# A nanobody against a YciI family protein

The target is a YciI family protein from Pseudomonadota.

Target sequence: MLYVVTLTYSKPKDVVAAHLDSHKAWLVRCIQSGHILAAGPMEAGNAGIIIATSESRHELDALLQQDSFHQNGLVDYDIRAFSPALRAEDFPAAWAADAKPVPVAHKG

Starting nanobody, numbered sequentially along the chain: QVQLQESGGGLVQAGGSLRLSCAASGNTEYTLLMGWYRQAPGKEREFVAAITDGGFATYADSVKGRFTISRDNAKNTVYLQMNSLKPEDTAVYYCASGTGRYWGQGTQVTVSS

Structure prediction before any mutation:
Amino acid sequence: MLYVVTLTYSKPKDVVAAHLDSHKAWLVRCIQSGHILAAGPMEAGNAGIIIATSESRHELDALLQQDSFHQNGLVDYDIRAFSPALRAEDFPAAWAADAKPVPVAHKG
Amino acid sequence: QVQLQESGGGLVQAGGSLRLSCAASGNTEYTLLMGWYRQAPGKEREFVAAITDGGFATYADSVKGRFTISRDNAKNTVYLQMNSLKPEDTAVYYCASGTGRYWGQGTQVTVSS
């Protein structure tokens, strides 16, 4: 199961910025452990997006509680789960094991 | 590469208690989140509890208030204290790391009425 997590800031940017280093450190730990694929700022707003994988929603919720943004009440989460049906061939199969791989035009 | 070894399962009467342990060895980056799942005969595997290395725990509704998950980071070991056990808790209990990539062999818990 993949999760799209949108973090919408609920506090002024200077308050959020005070916790940015601890938030990034948490993201790095989750990437290294295989829970997060990618994370970054949303282009059109005061929000961020995390692409995550988890065995269950319960586990994802526990990981999010460790985020300093959550602990300090700095964001509202919107969490959407989906089962990938298709994936690009080079997308790591471990994160979309049941998806049909589709060949890409430019294999490096 | 993480190896997970469960222990502490057994036979107990309804209303009794058991404490399960799961020792992890290998790459500790994969133990950021550790948890317990269970599978009864003829049923699908279900979530029981999980805990992060920072101590944030989550529980299935069916065990909340009766089971407590904890961990000792120095020993890289996770515990499941199971109180007020019911026959419905009878299952093989599996330790799992984070993404469900690493699983233990399982330990049998049998609760007799």
């Amino acid at each position: 199961m993949l999760y799209v997590v949108t973090l919408t800031y609920s506090k002024p940017k200077d308050v959020v910025a005070a916790h940015l280093d601890s938030h990034k450190a948490w993201l790095v730990r989750c990437i290294q452990s295989g829970h997060i694929l990618a994370a970054g700022p949303m282009e059109a707003g005061n929000a961020g997006i995390i692409i995550a994988t988890s065995e269950s929603r319960h586990e994802l919720d526990a990981l999010l509680q460790q985020d300093s943004f959550h602990q300090n009440g700095l964001v509202d989460y919107d969490i959407r789960a989906f089962s990938p049906a298709l994936r690009a061939e080079d997308f790591p199969a471990a994160w979309a094991a049941d998806a049909k791989p589709v060949p890409v035009a430019h294999k490096g | 590469q993480v190896q997970l070894q469960e222990s502490g399962g057994g036979l107990v009467q309804a209303g009794g208690s058991l404490r399960l342990s799961c020792a992890a060895s290998g790459n500790t980056e994969y133990t950021l989140l550790m948890g317990w799942y269970r599978q009864a005969p003829g049923k699908e595997r279900e979530f029981v509890a999980a805990i992060t290395d920072g101590g944030f725990a989550t529980y299935a509704d069916s065990v909340k208030g009766r089971f407590t998950i904890s961990r000792d980071n120095a020993k890289n070991t996770v515990y499941l204290q199971m109180n007020s056990l019911k026959p419905e808790d009878t299952a093989v209990y599996y330790c799992a790391s984070g993404t469900g990539r690493y699983w233990g062999q399982g330990t049998q818990v049998t609760v007799s009425s």

Every structure and binding outcome here comes from prediction, and none has been measured.

## CDR2 and the target surface around Q66

The first mutant carries F56Y, in CDR2, where the phenylalanine lies against the target's Q65 and Q66. Predicted binding is essentially unchanged. Tyrosine keeps both contacts and adds a hydrogen bond to target Q71, perhaps worth little because the two groups could bond to water just as well. The starting design remains the template, the best design so far and the basis of the next mutant.

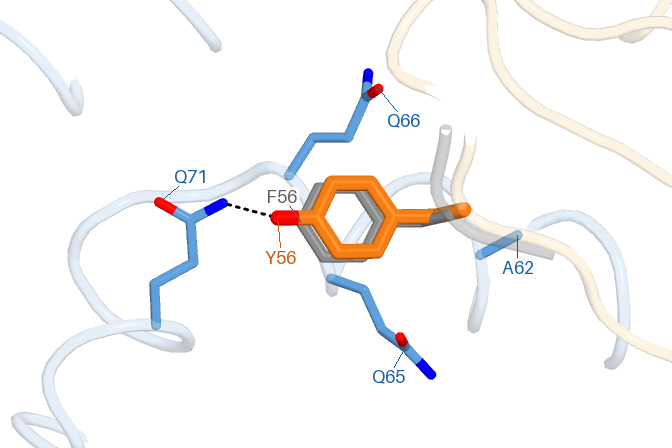
F56Y beside target A62, Q65, Q66 and Q71, with the old side chain in gray, the new one in orange and the target's residues in blue. The close-ups each come from a single predicted structure, whose polar contacts are dashed; only those that persist from model to model count as bonds in the text.

Next, F56M comes with Y59N and G98N. Y59, also in CDR2, only grazes target H58, and G98 in CDR3 has no consistent partner. Together they are predicted to weaken binding. M56 still meets Q65 and Q66, and N98 bonds to the backbone of target S33, but the binder's G54 loses its backbone hydrogen bond to Q66. Losing two aromatic rings and a flexible glycine may unsettle the loops, though no one substitution can be blamed.

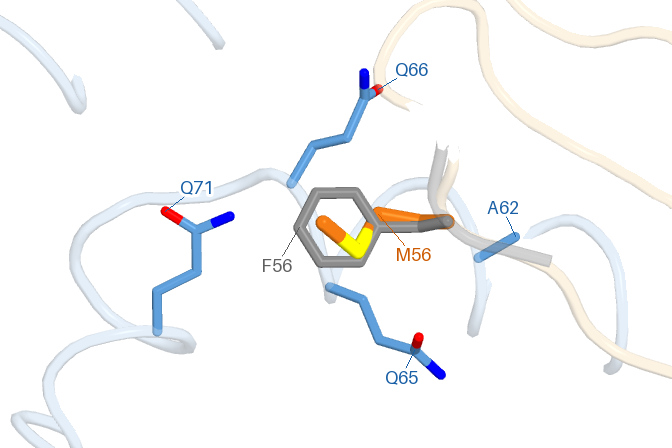
F56M with target A62, Q65, Q66 and Q71.

D53Y replaces a CDR2 aspartate that forms a salt bridge with target R29 and a hydrogen bond with Q66. This is predicted to weaken binding greatly, and the mutant cannot be placed on the target with confidence. With no contacts to inspect, the natural inference is that the arginine needs its negatively charged partner.

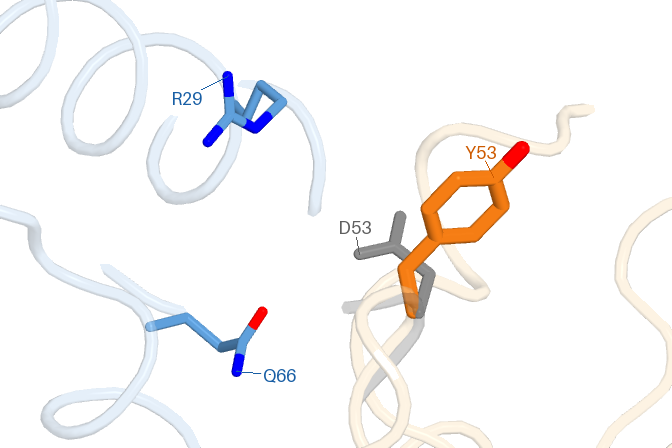
D53Y with target R29 and Q66.

A50F, G54N and T58I change three CDR2 positions at once. A50 just reaches target E59, G54 makes the backbone bond to Q66, and T58 rests against target H58 and A62. The prediction is for much weaker binding. F50 meets E59 and N54 bonds to Q66, but I58 retains only A62, while the binder's T52 loses target L63 and F56 loses Q66. The combined bulk probably lifts the loop out of its seat.

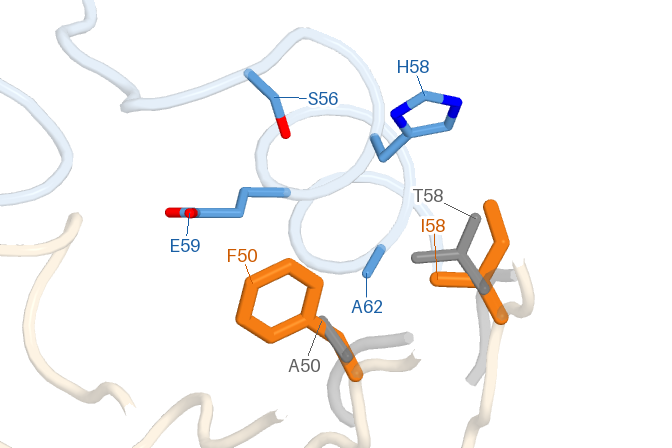
T58I and A50F with target S56, H58, E59 and A62.

## CDR1 and the patch around target L63

The binder's L33, in CDR1, contacts target E59 and L63, and here it undergoes L33M. The substitution leaves predicted binding about where it was. Methionine keeps both partners and reaches A62 as well, while the T52 contact with L63 and the G54 bond to Q66 disappear. It looks like an even trade between similar hydrophobic side chains.

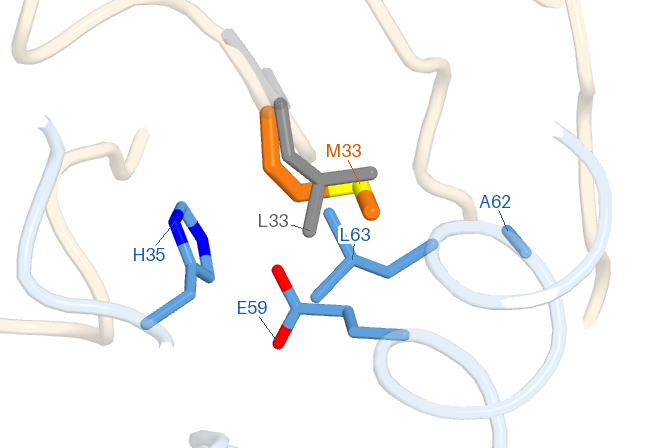
L33M with target H35, E59, A62 and L63.

Next door, L32Y alters a leucine nestled among target R29, C30, S33 and L63. Binding is predicted to weaken sharply. Tyrosine keeps all four partners and even bonds to Q66, and the only loss is the binder's T52 contact with L63, so the contacts explain little. Possibly a rigid ring with a polar tip fits poorly in a hollow that suits leucine.

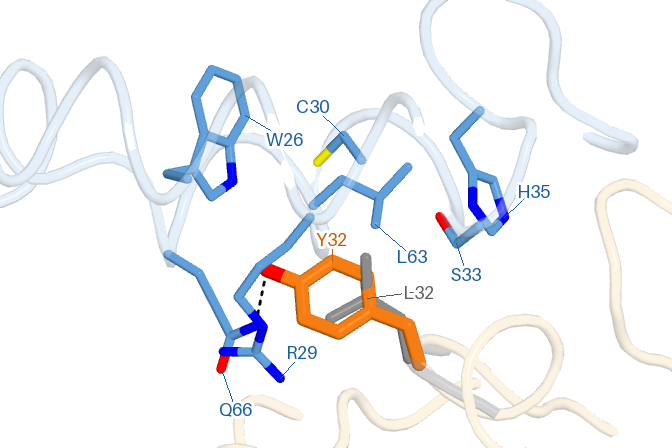
L32Y among target W26, R29, C30, S33, H35, L63 and Q66.

L33T puts a shorter, polar residue in place of the leucine that touches target E59 and L63. No real change in binding is predicted. Threonine holds only E59, while the binder's Y30 picks up target S33 and its T58 bonds to the backbone of target H58. With methionine and threonine both tolerated, position 33 appears much less demanding than its neighbor.

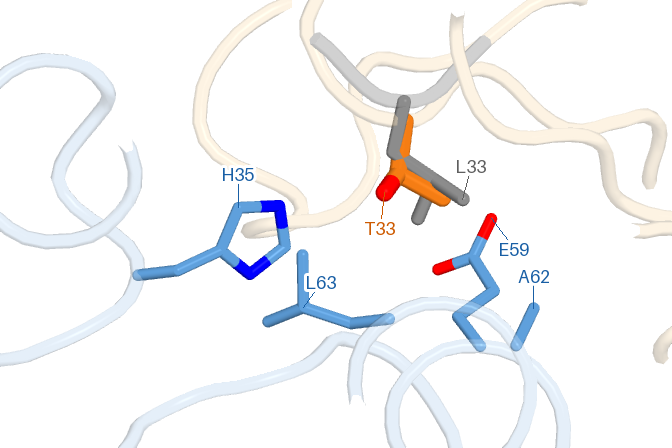
L33T with target H35, E59, A62 and L63.

## CDR2 between target H58 and R29

With T58H, the binder's threonine against target H58 and A62 becomes a histidine. Predicted binding holds steady, so the template is still the starting design. The new ring keeps both partners and extends to target D61, while G54 loses its bond to Q66. There is evidently room for a larger residue, but the extra surface seems to buy nothing.

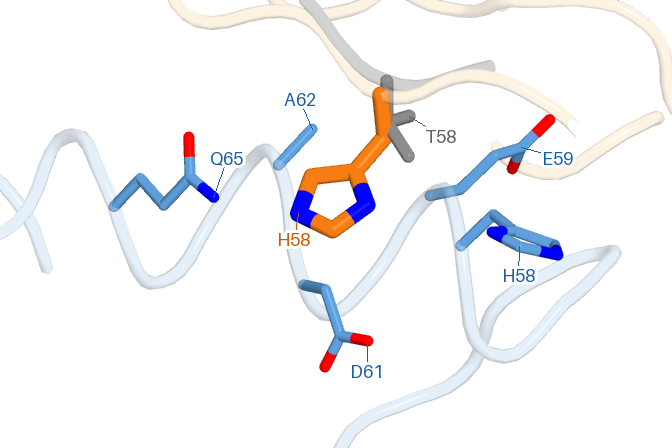
T58H with target H58, E59, D61, A62 and Q65.

The next mutant combines D53R, T58Y and G100A. D53 pairs with target R29 and Q66, T58 lies against target H58 and A62, and G100 in CDR3 brushes target E55. These substitutions are predicted to weaken binding severely, leaving no reliable model of the complex. Setting one arginine opposite another is the obvious suspect, although the other two changes may contribute.

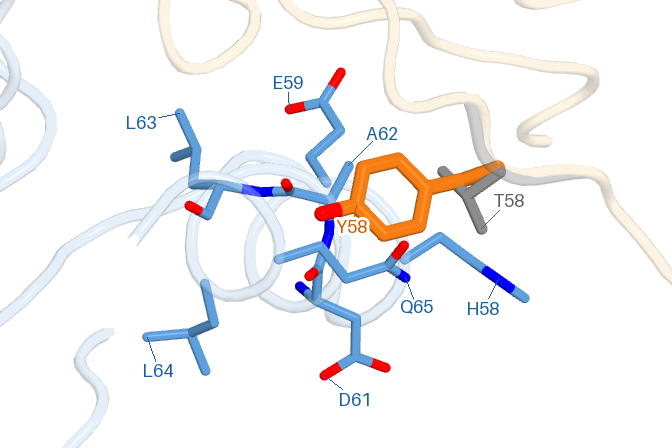
T58Y, with the mutant laid onto the earlier design's pose, beside target H58, E59, D61, A62, L63, L64 and Q65.

D53W, on its own, again replaces the aspartate that bonds to target R29 and Q66. Weaker binding is predicted. Tryptophan spreads over target W26, R29, L63 and Q66, but the salt bridge is gone, the binder's L32 and T52 both lose L63, and F56 loses Q66. Since this larger ring fares less badly than tyrosine, size alone cannot be the problem. The lost charge is the likelier common cause, perhaps partly offset here by packing.

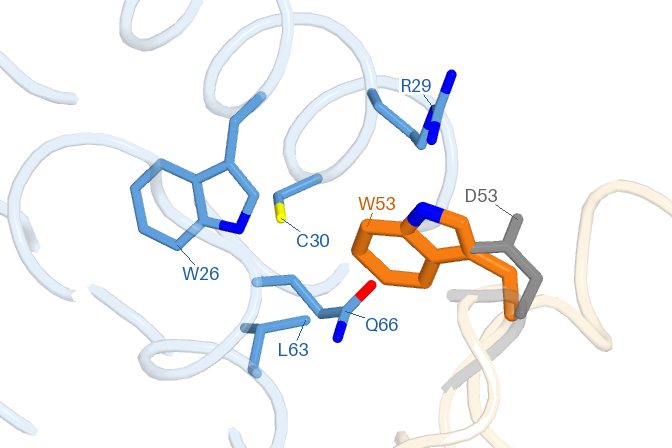
D53W with target W26, R29, C30, L63 and Q66.

T58S removes just a methyl group from the binder's threonine beside target H58 and A62. It is predicted to strengthen binding, and this mutant becomes the template. Serine gives up A62 but hydrogen-bonds to both the backbone and the side chain of target H58. The binder's A57 gains a backbone bond to target Q65, while the G54 bond to Q66 lapses. Without the methyl, the strand can probably settle into a better bonding position.

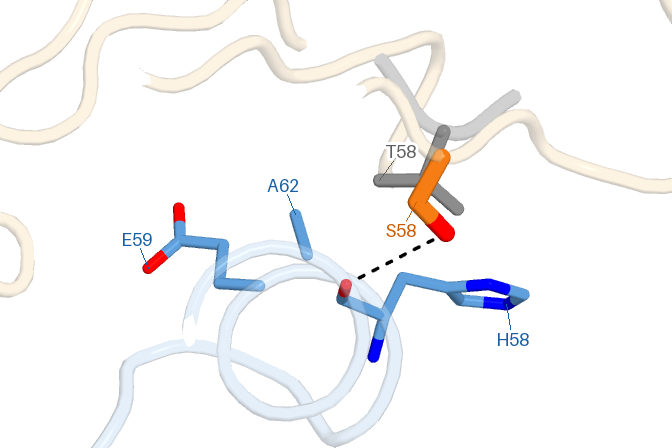
T58S with target H58, E59 and A62.

## The edges of CDR1 and CDR2

On the S58 template come E29A and Y30L in CDR1, with A57T in CDR2. E29 skims target S33, Y30 skims Q32 and S33, and A57 bonds to Q65 through its backbone. The trio is predicted to strengthen binding, and all three substitutions are carried forward. L30 now sits firmly against S33, A29 stays peripheral, and T57 keeps the backbone bond. Better packing at 30 or threonine's preference for an extended strand might help, but the credit cannot be divided.

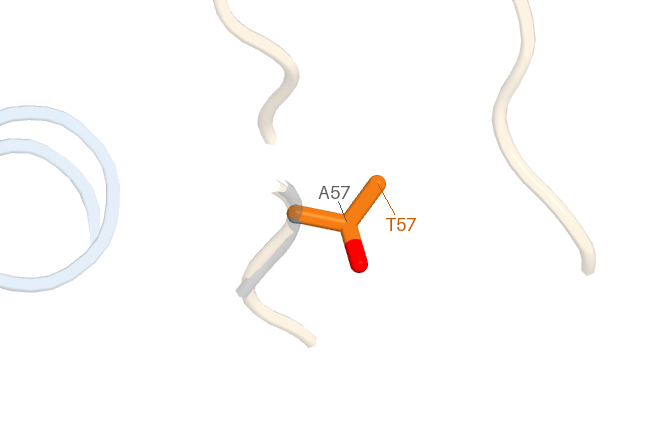
A57T, with no target residue close enough to be drawn.

G54D, F56Y and S58N follow together. In this template G54 hardly reaches target Q66, F56 lies against Q65, Q66 and Q71, and S58 bonds to target H58. The combination is predicted to weaken binding. D54 bonds to Q66 and Y56 to Q71, but N58 keeps only the backbone bond to H58, and the binder's T52 loses its bond to Q66. As F56Y was neutral earlier, suspicion falls on positions 54 and 58.

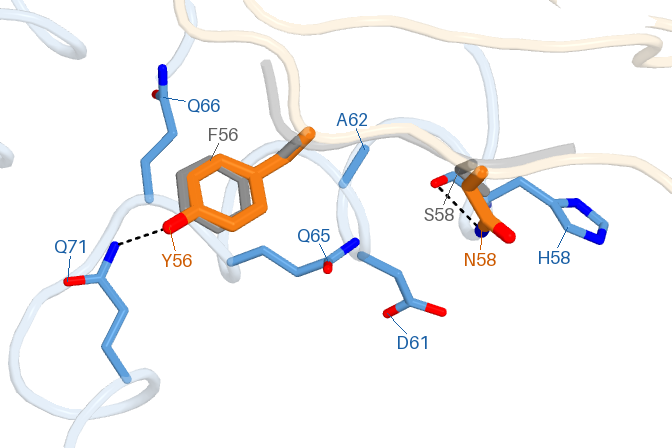
F56Y and S58N with target H58, D61, A62, Q65, Q66 and Q71.

A29Y places a large ring where the binder's alanine makes only glancing contact with target S33. It makes no appreciable difference to predicted binding. The tyrosine leans on target Q32, a contact at the rim that is probably too exposed to matter.

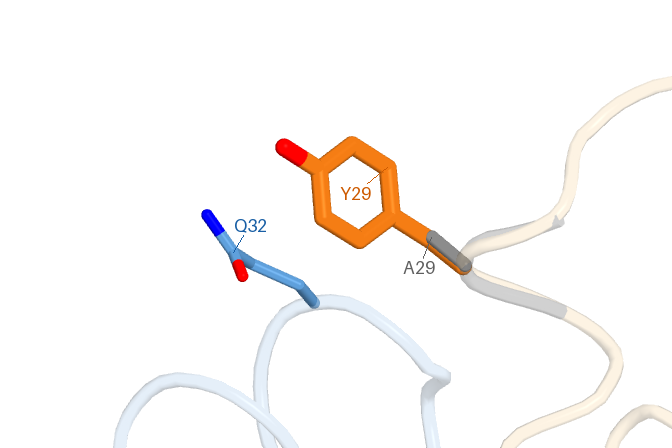
A29Y with target Q32.

In S58V, valine replaces the binder's serine that hydrogen-bonds to target H58. Binding is predicted to weaken. Valine touches H58 and A62, much as threonine did, but has no hydroxyl to offer. The T57 bond to target Q65 goes too, and the return of the G54 bond to Q66 does not compensate. This supports the idea that a small, unbranched polar residue seats the strand best.

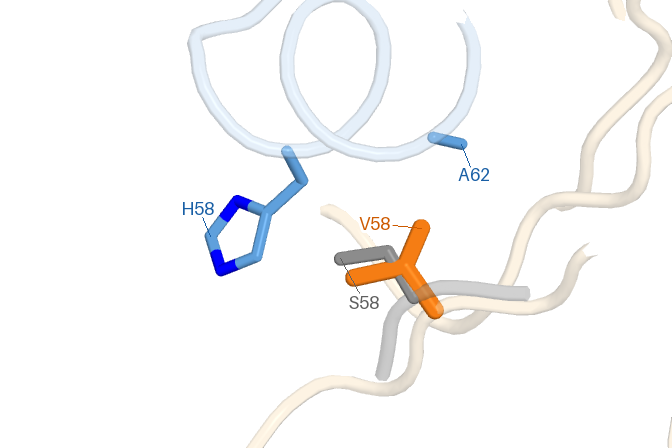
S58V with target H58 and A62.

## CDR3 and the neighboring loops

T99A trims a CDR3 threonine that contacts target H35 and T53. The smaller residue is predicted to strengthen binding, and A99 joins the template. Alanine keeps both contacts and adds a backbone hydrogen bond to H35. The binder's R101 now touches target G34 and bonds to its backbone, and framework Y37 lies against target S56. Removing the branched side chain seems to let CDR3 draw closer to the target's loop.

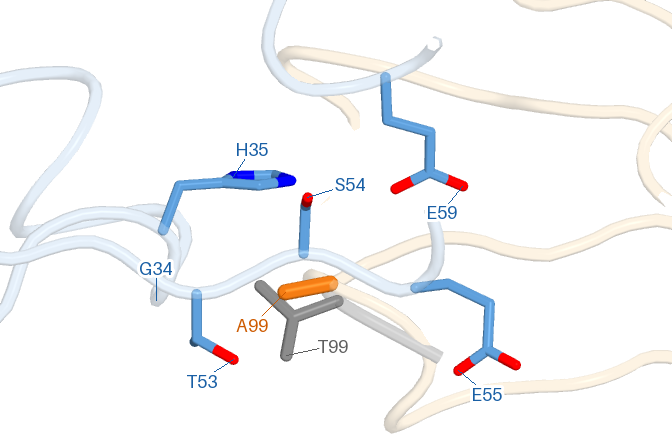
T99A with target G34, H35, T53, S54, E55 and E59.

L32W, A99V and R101L then involve both CDR1 and CDR3. L32 sits among target R29, C30, S33 and L63, A99 bonds to H35, and R101 bonds to G34. A drastic weakening of binding is predicted, with no trustworthy placement of the nanobody. Each substitution is a plausible cause: tryptophan is bulkier than the tyrosine already tried at 32, valine restores a branch at 99, and leucine lacks arginine's bonding groups.

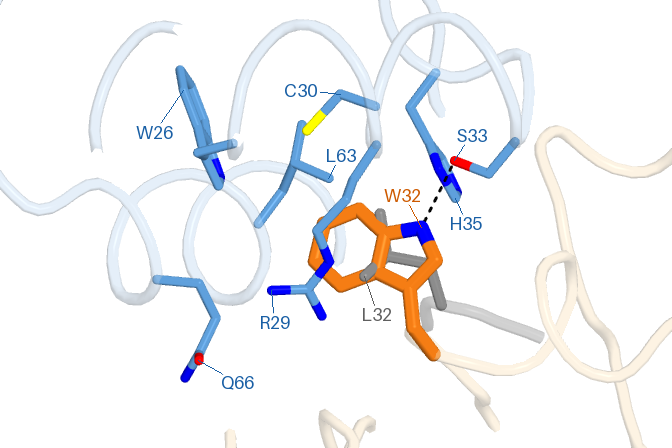
L32W with target W26, R29, C30, S33, H35, L63 and Q66.

## Beside target H58 and Q32

S58F exchanges the binder's serine, which touches target H58 and bonds to its backbone, for an aromatic ring. The model predicts weaker binding. Phenylalanine contacts H58 and D61 but cannot make the serine's hydrogen bond. As with valine, nonpolar contact seems a poor replacement for it.

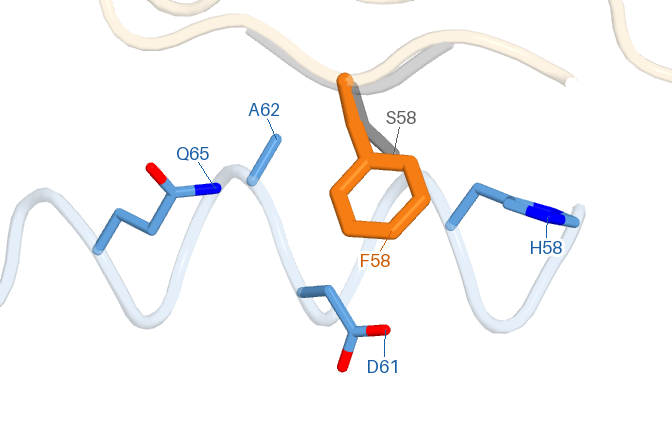
S58F with target H58, D61, A62 and Q65.

A29Q lengthens the CDR1 alanine that lightly touches target Q32 and S33. Predicted binding stays much the same, and the template keeps its alanine. Glutamine lies against Q32 and hydrogen-bonds to it, but, as with tyrosine, a new contact on this rim appears to add little.

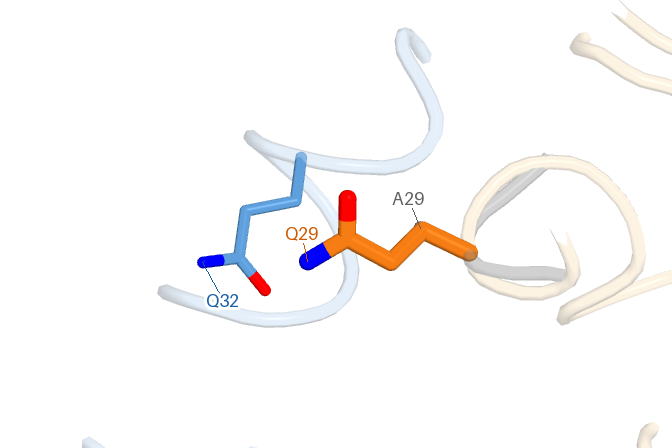
A29Q with target Q32.

## What the target wants from a binder

The best design carries E29A, Y30L, A57T, T58S and T99A. It is predicted to bind far more strongly than the starting nanobody, and its interface is modelled with confidence.

Final sequence: QVQLQESGGGLVQAGGSLRLSCAASGNTALTLLMGWYRQAPGKEREFVAAITDGGFTSYADSVKGRFTISRDNAKNTVYLQMNSLKPEDTAVYYCASGAGRYWGQGTQVTVSS

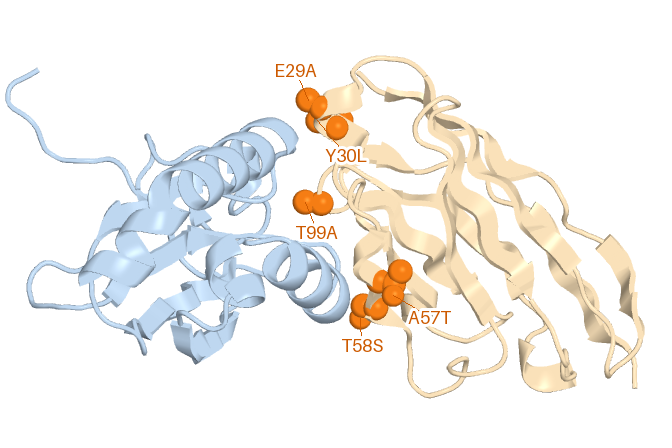
The whole final complex, with the target in pale blue, the binder in pale orange and the side chains that differ from the start as orange spheres.

The predictions favor an interface anchored by the binder's D53, an acidic partner for target R29, and L32, a medium-sized aliphatic residue among target R29, C30, S33 and L63. Binder T52 and F56 cover the helical surface around target Q66. In the framework, Y37 bonds to target S56 and E59, R45 forms a salt bridge with E55, and F47 and W103 add aromatic packing, though none of these four was varied.

Where the backbones approach each other, the predictions favor small side chains: serine at binder position 58 to bond with target H58, and alanine at 99, which appears to bring CDR3 up to target G34 and H35. L30 and T57 are favored as part of a set with A29. Positions 29 and 33 are permissive, and 56 accepts either phenylalanine or tyrosine.

The predictions argue against giving up the acid at 53, putting an aromatic ring at 32, replacing the serine at 58 with a nonpolar residue, or enlarging several CDR2 residues at once. Extra side-chain hydrogen bonds at the rim, to target Q32 or Q71, bring no predicted gain.